Substitutions in a minibinder against TrkA

Target, the bacterial Trk system potassium uptake protein TrkA: MRVVFVGASDVTVEAAKLLIEHRHDVVIVETNRERIDELSGVLDCSFLNGDGSRPPILSEANPKSCDVLACLTNNDQANIIASLVGRSLGFPQVVTRIQDPEFEAICRELGLEHTIVPSRTIGRAVADLVGGIEVPELSTAVRGEARFFEFVVGDATAVPVEELGLPEAARVICYYRDKEFRLAEPTTKLAKGDEVVILTHADHLAALKETYGPKAPAPSKPEDTAGGEEPSAK

Starting binder, 77 residues: MSRRLRRLRRRRRLYEELREIVEDPIRDDREEAERRDDRDDDRDREERERDLRIYADIDEELERRFDRQFRFLDRNQ

A model of the two together, with the target as the first chain:
């Protein structure tokens, strides 16, 4: 893919490194020549010196050959205008960095649907850590009442998935064996050492931790379905 | 009450700031056009006109949303 960034911010640099590692083409538009000189020795990508809120500069990035325009400067107003200019020039997808929540609402009104609010992302991560959430929310599609729970299969849980005795609002989604991702089905036979991922309603999370978490007591159900006394390796 | 009014005033100011970004290039080109002669390439003129149209379209959208949201403030204080 080919991605154009507006602003050589720290967020841009981190995103660019990852995209370059995965063989994507990167262009960075930056007003500060000293910053460009710094980064040109570190990043294997192209640079344009100019104001990304100006149509001529973004036109030089060749919008027809780009997949994403990401406006990630430290200035909300510049990001919004660059995003609108980019959309008018035909960039198929535009991402807009916003610090001030009031600008987020303005972005929605202007039809800029892909906003990134770093302070909200960081704040949520800290709140999750403080609240003792072991499985954070993954996306807006998986809402706040949904949680992931992971455990390592031991002797007592080395059974077909359907024999784990999970609550109605909990399902095994996948597992890792030999570090390989595998989708789980009800008939999937779990093996000792498998890392199992469960999607569950938050109300069941405490019970799952107690039954399958580290140092959990022997569960009453696994003996009826599988035998074995130890539900958790940790 | 005072908190809600402060938010509306801040939001109005944010829209004004956005409009300033697009209005300046339109004004600057008009002033340059008064000094510009007929030597310009047809291609260069077309690109300049396209770029100014993009800014003008953005300014019109910002103006419409500004009027819808903030015209009430001017009338009622």
């Amino acid at each position: 893919m080919r991605v154009v960034f507006v602003g050589a911010s720290d967020v841009t640099v981190e995103a660019a490194k990852l995209l370059i590692e995965h063989r994507h083409d990167v262009v960075i538009v930056e007003t500060n020549r000293e910053r460009i000189d710094e980064l040109s020795g570190v990043l294997d990508c192209s640079f344009l010196n100019g104001d990304g809120s100006r149509p001529p500069i973004l036109s030089e990035a060749n919008p027809k050959s780009c997949d994403v325009l990401a406006c990630l400067t430290n200035n909300d107003q510049a990001n919004i205008i660059a995003s609108l200019v980019g959309r008018s020039l035909g960039f198929p997808q535009v991402v807009t960095r916003i610090q001030d929540p009031e600008f987020e609402a303005i972005c929605r009104e202007l039809g800029l649907e892909h906003t990134i609010v770093p302070s909200r992302t960081i704040g949520r991560a800290v709140a999750d850590l403080v609240g003792g959430i072991e499985v954070p929310e993954l996306s807006t599609a998986v809402r706040g009442e949904a949680r992931f729970f992971e455990f390592v299969v031991g002797d007592a849980t080395a059974v077909p998935v359907e024999e784990l005795g999970l609550p109605e609002a909990a399902r095994v989604i996948c597992y890792y064996r030999d570090k390989e991702f595998r989708l789980a089905e009800p008939t999937t036979k779990l093996a000792k050492g498998d890392e199992v991922v469960i999607l569950t309603h938050a109300d069941h999370l405490a019970a799952l931790k107690e039954t399958y978490g580290p140092k959990a007591p022997a569960p009453s159900k696994p003996e009826d379905t599988a035998g074995g006394e130890e539900p958790s390796a940790k | 009450m005072s908190r809600r009014l402060r938010r509306l005033r801040r939001r109005r100011r944010l829209y004004e700031e956005l409009r300033e970004i697009v209005e300046d290039p339109i004004r600057d080109d008009r002033e340059e056009a008064e000094r510009r002669d007929d030597r310009d390439d047809d291609r260069d003129r077309e690109e300049r006109e396209r770029d100014l149209r993009i800014y003008a379209d953005i300014d019109e959208e910002l103006e419409r949303r500004f009027d819808r949201q903030f015209r009430f403030l001017d009338r009622n204080q």

The site is mostly helical. Its hydrophobic core includes target Ile80, Ile81, Leu84, Val85, Phe103, Ile106 and Leu110, bordered by the Ser53 to Pro56 stretch and the acidic Asp100, Glu102 and Glu109. The binder covers it with Leu14, Tyr15, Leu18 and Ile21 from its first helix, and Ile54, Tyr55, Ile58 and Leu62 from its second.

All structures and binding effects described here are computed by a predictive model, not measured in a laboratory. Each candidate makes substitutions in the incumbent, the best binder so far, and is compared with it.

Q: What happens on changing glutamate 61 to lysine and glutamine 69 to glutamate in the second helix?

A: Predicted binding is about the same, so neither is kept. Lys61 packs against target Leu110 and hydrogen-bonds to its backbone, where glutamate only grazes it. Position 69, however, trades a hydrogen bond to target Glu109 for a like charge beside it. The effects may cancel.

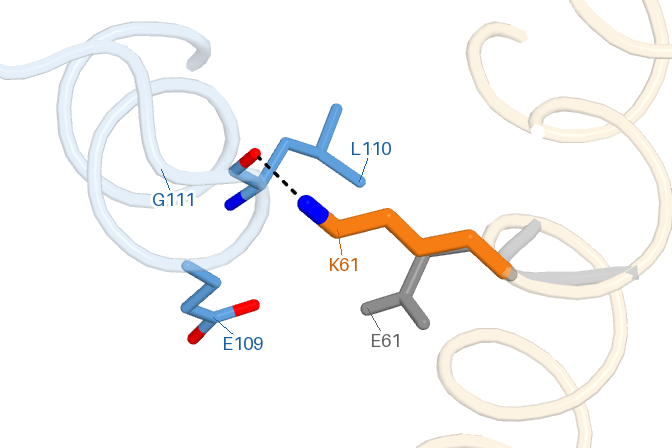
Glutamate 61 (gray) to lysine (orange), with target Glu109, Leu110 and Gly111 in blue. Throughout, dashed lines are the polar contacts of just the one model drawn; the discussion ignores those that don't recur across predictions.

Q: What about isoleucine 21 to leucine in the first helix?

A: The candidate is predicted to bind much like the incumbent, which stays. Both isomers rest against target Gln77 and Ile81, suggesting that their branching matters little here.

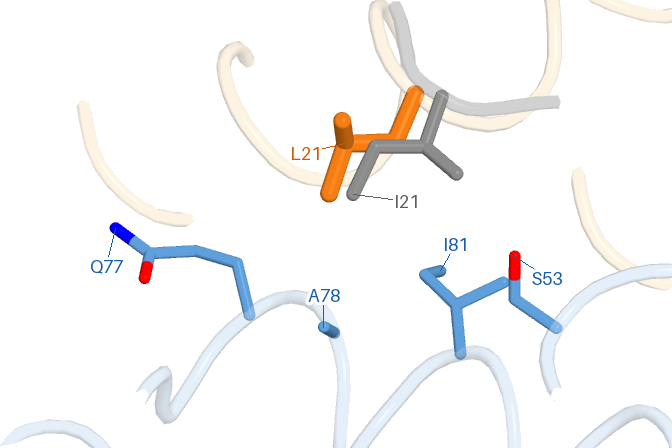
Isoleucine 21 to leucine, near target Ser53, Gln77, Ala78 and Ile81.

Q: How does glutamate 17 to glycine, one turn earlier, fare?

A: It leaves predicted binding essentially unchanged and is not adopted. Glycine gives up the hydrogen bond to target Gln77 and scarcely reaches that residue, so the bond appears dispensable.

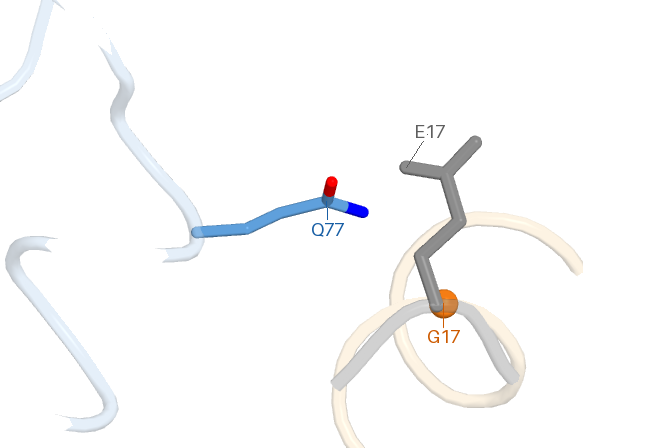
Glutamate 17 to glycine, beside target Gln77.

Q: What does tyrosine 55 to phenylalanine do in the second helix?

A: Predicted binding holds steady, and tyrosine stays. Removing the hydroxyl ends a hydrogen bond to the backbone of target Ser53, but the ring still meets target Pro55. Both the ring and binder Pro25 now touch target Arg54, which may compensate.

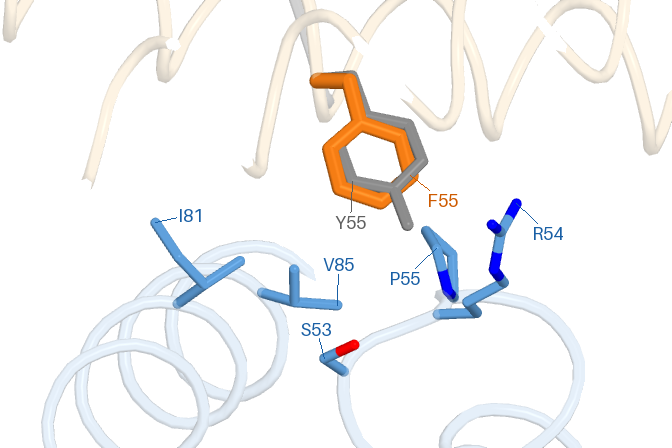
Tyrosine 55 to phenylalanine, with target Ser53, Arg54 and Pro55.

Q: And its neighbor, isoleucine 54 to methionine?

A: This is predicted to weaken binding and is dropped. Both side chains contact target Pro55, Val85, Ser88 and Leu89, so the contacts do not explain the loss. Possibly the more flexible methionine costs more to hold in place.

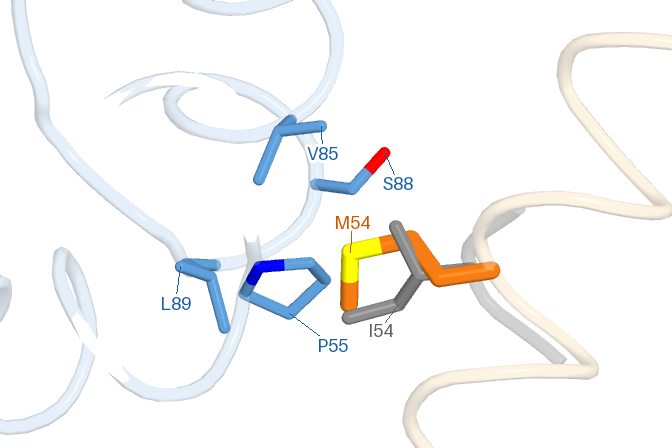
Isoleucine 54 to methionine, among target Pro55, Val85, Ser88 and Leu89.

Q: What follows from arginine 11 to tryptophan with arginine 65 to leucine, one in each helix?

A: The pair has little predicted effect on binding, and the incumbent remains. Trp11 keeps contact with target Ile106, exchanging a salt bridge to Glu109 for packing on Phe103 and a hydrogen bond to the Glu102 backbone. Leu65 lies against target Glu109 and Leu110 but lacks arginine's bond to the Glu109 backbone. Binder Tyr15 also loses its hold on target Ile106 and Glu109, so gains and losses may balance.

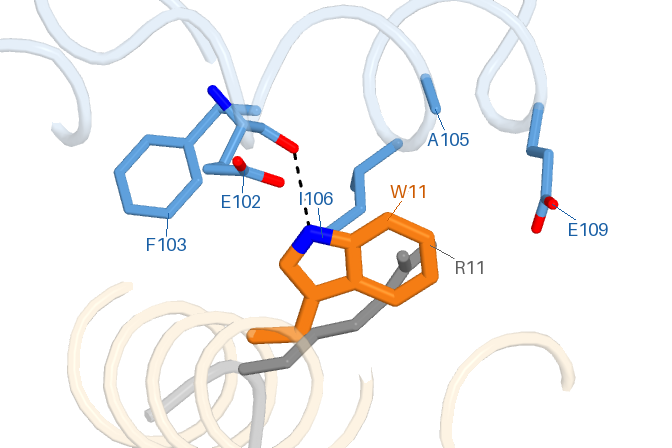
Arginine 11 to tryptophan, facing target Glu102, Phe103, Ile106 and Glu109.

Q: How does arginine 10 to phenylalanine in the first helix compare?

A: Modelled binding is about level, so arginine stays. A salt bridge to target Asp100 gives way to ring packing against target Glu102, apparently an even trade at this acidic edge.

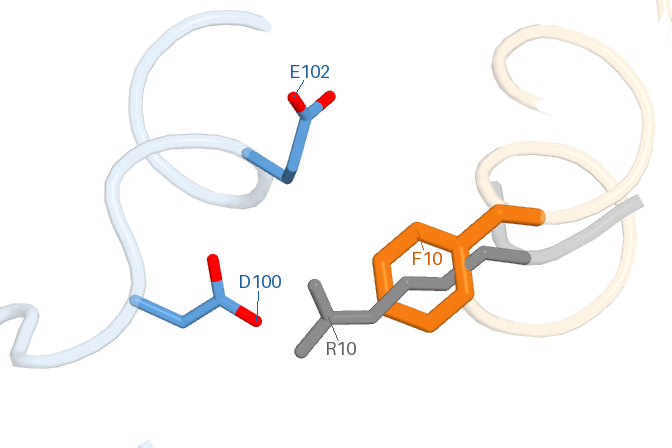
Arginine 10 to phenylalanine, near target Asp100 and Glu102.

Q: What comes of isoleucine 58 to tryptophan in the second helix?

A: The substitution is predicted to weaken binding, and isoleucine is retained. Ile58 sits on target Leu84 and Val85. Tryptophan keeps Leu84 and adds hydrogen bonding to its backbone and to target Ser88, but loses Val85. The bulky ring probably fits this hydrophobic patch less well.

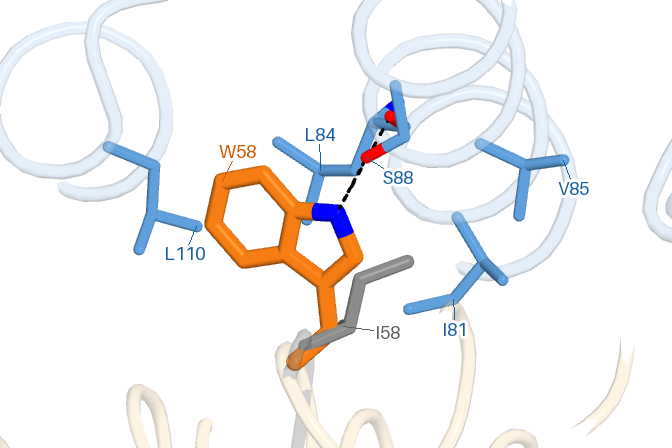
Isoleucine 58 to tryptophan, with target Leu84, Val85 and Ser88.

Q: What about tyrosine 55 to asparagine together with isoleucine 58 to methionine?

A: Together they are predicted to weaken binding greatly, and both are discarded. The candidate cannot be placed reliably on the target, leaving its contacts unknown. The original residues pack against target Pro55, Leu84 and Val85, which a small polar group and a flexible chain may cover poorly. Neither substitution can be blamed alone.

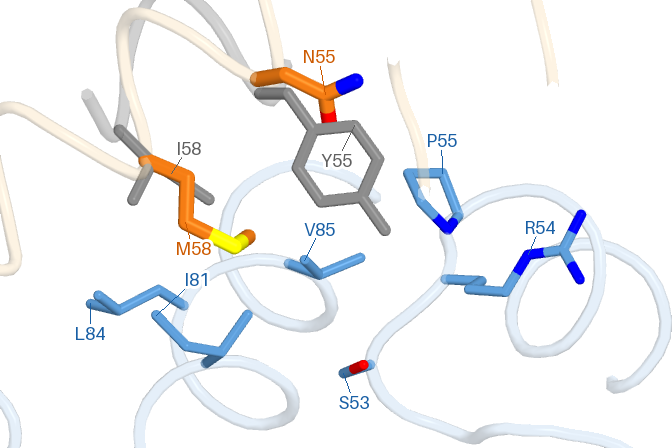
Tyrosine 55 to asparagine and isoleucine 58 to methionine, overlaid on the incumbent's pose near target Ser53, Pro55, Leu84 and Val85.

Q: Back in the first helix, what does glutamate 17 to serine do?

A: Predicted binding hardly moves, and glutamate stays. The shorter serine still hydrogen-bonds to target Gln77 and also packs against it. Like the glycine result, this suggests a tolerant position.

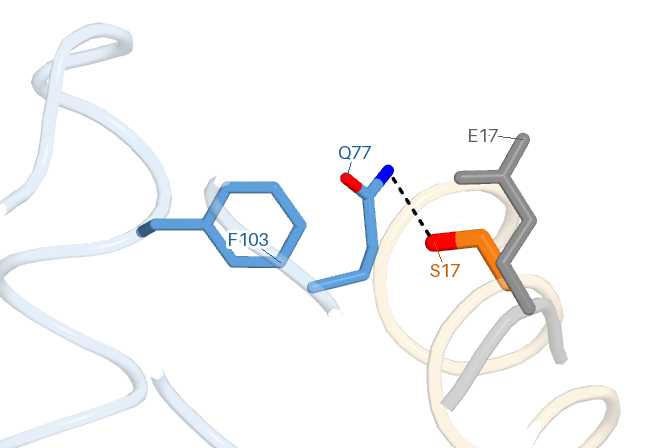
Glutamate 17 to serine, near target Gln77 and Phe103.

Q: Farther along that helix, how does proline 25 to phenylalanine fare?

A: It is predicted to strengthen binding, and this candidate becomes the incumbent. Proline has no steady target contact, whereas the phenyl ring reaches target Ser53 and Arg54. Binder Asp28 gains a salt bridge to that arginine, while binder Ile21 loses touch with target Ile81. The added coverage probably helps, and removing proline may also steady the helix.

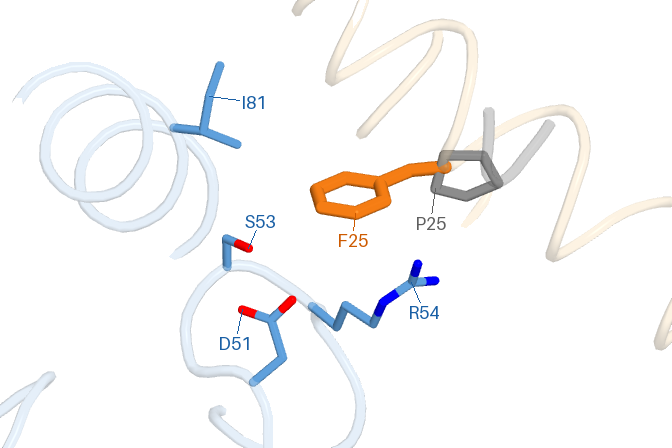
Proline 25 to phenylalanine, beside target Asp51, Ser53, Arg54 and Ile81.

Q: What is the effect of arginine 65 to threonine in the second helix?

A: Threonine is predicted to strengthen binding and is carried forward. It replaces a hydrogen bond to the backbone of target Glu109 with packing against Glu109 and Leu110, and binder Gln69 also settles against Glu109. A compact side chain may sit better here. Leucine makes similar contacts without a gain, but its accompanying substitution and earlier incumbent cloud that comparison.

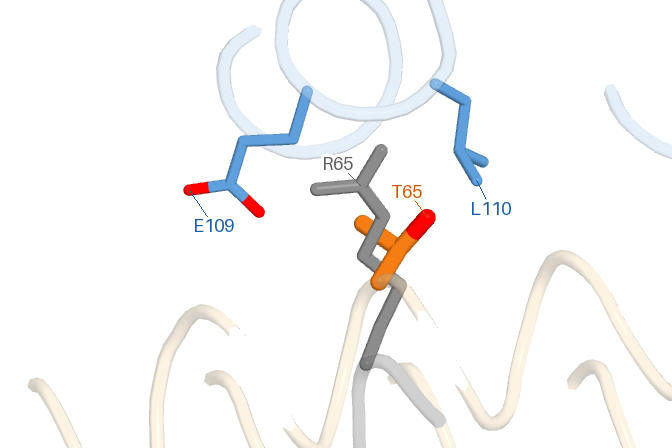
Arginine 65 to threonine, with target Glu109 and Leu110.

Q: In the same helix, what about aspartate 51 to alanine with glutamine 69 to valine?

A: The pair is predicted to strengthen binding, so both join the incumbent. Ala51 keeps the packing on target Pro55 and Pro56, Val69 keeps that on target Glu109, and binder Glu47 now touches Pro56. Less polar side chains may be easier to bury, though the credit cannot be divided between them.

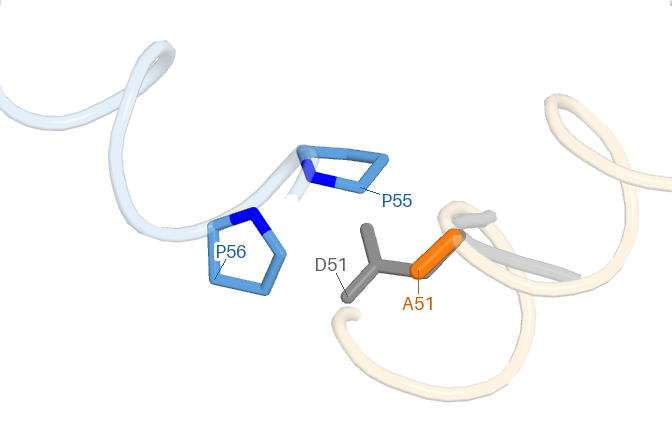
Aspartate 51 to alanine, facing target Pro55 and Pro56.

Q: What does alanine 56 to glutamine, also in the second helix, do?

A: No clear change in binding is predicted, and alanine stays. Neither residue makes lasting contact with the target, which likely explains the result.

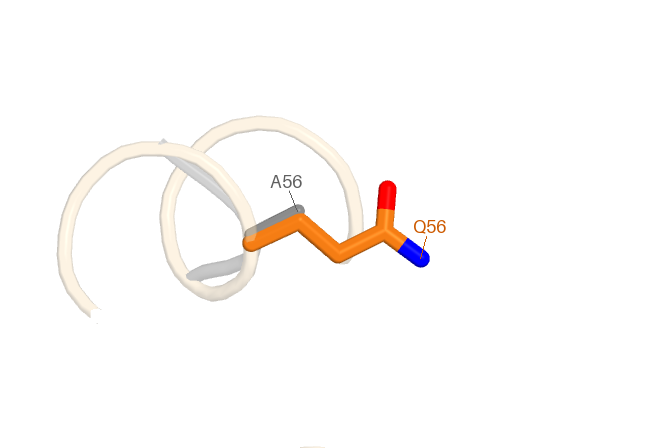
Alanine 56 to glutamine, with no target residue close enough to draw.

Q: How does aspartate 44 to arginine, earlier in that helix, fare?

A: The charge reversal leaves predicted binding much the same and is not kept. Neither side chain steadily engages the target. Binder Glu47 loses its contact with target Pro56, apparently at little cost.

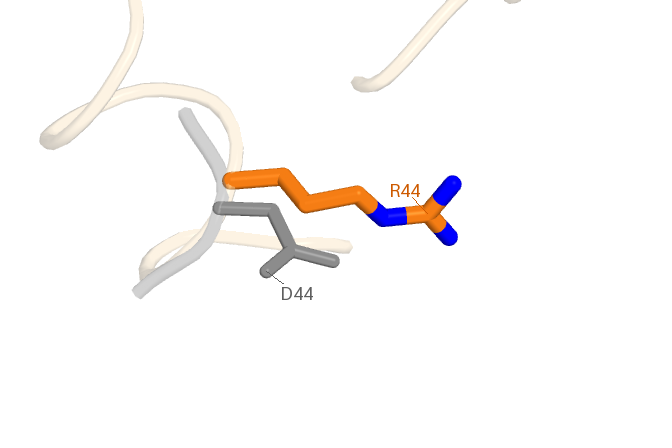
Aspartate 44 to arginine, with no target residue near enough to show.

Q: What comes of glutamate 17 to glutamine with glutamate 31 to alanine in the first helix?

A: Binding is predicted to stay about level, and the incumbent stands. Glutamine preserves the hydrogen bond to target Gln77, while position 31 has no stable target contact either way. Neither charge appears essential.

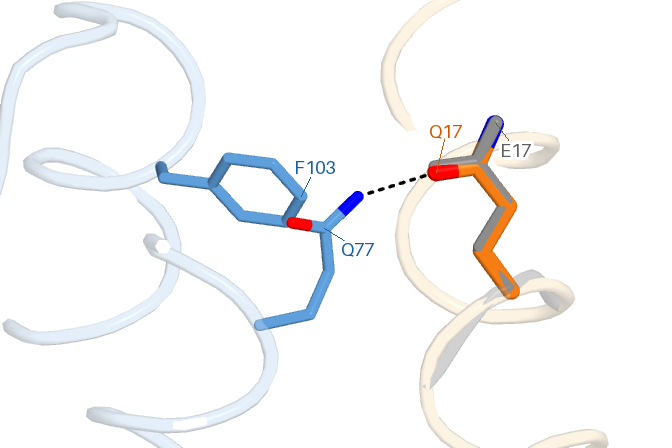
Glutamate 17 to glutamine, near target Gln77 and Phe103.

The best design overall: MSRRLRRLRRRRRLYEELREIVEDFIRDDREEAERRDDRDDDRDREERERALRIYADIDEELERTFDRVFRFLDRNQ

It combines proline 25 to phenylalanine, aspartate 51 to alanine, arginine 65 to threonine and glutamine 69 to valine. Together these are predicted to strengthen binding greatly over the start, with a confidently modelled interface.

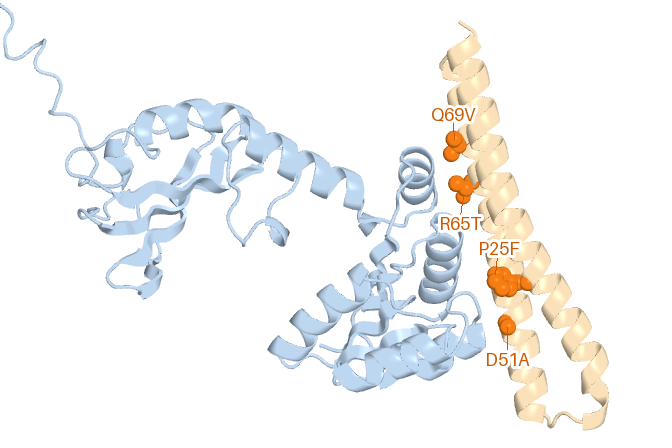
The final complex, with the target pale blue, the binder pale orange and the substituted side chains as orange spheres.

The predictions favor a binder that lays hydrophobic side chains across the center of this site. Binder Leu14, Tyr15 and Leu18 cover the region around target Phe103 and Ile106, though no candidate tests them directly. On the second helix, the favored arrangement is branched isoleucine at 54 and 58 with an aromatic ring at 55. At the edges, the predictions favor phenylalanine at 25 against target Ser53 and Arg54, compact threonine at 65 against target Glu109 and Leu110, and the small nonpolar pair Ala51 and Val69. Binder positions 10, 17, 21, 44 and 56 tolerate the substitutions tried without clear gain. The choices to avoid are methionine at 54, tryptophan at 58, and asparagine at 55 combined with methionine at 58.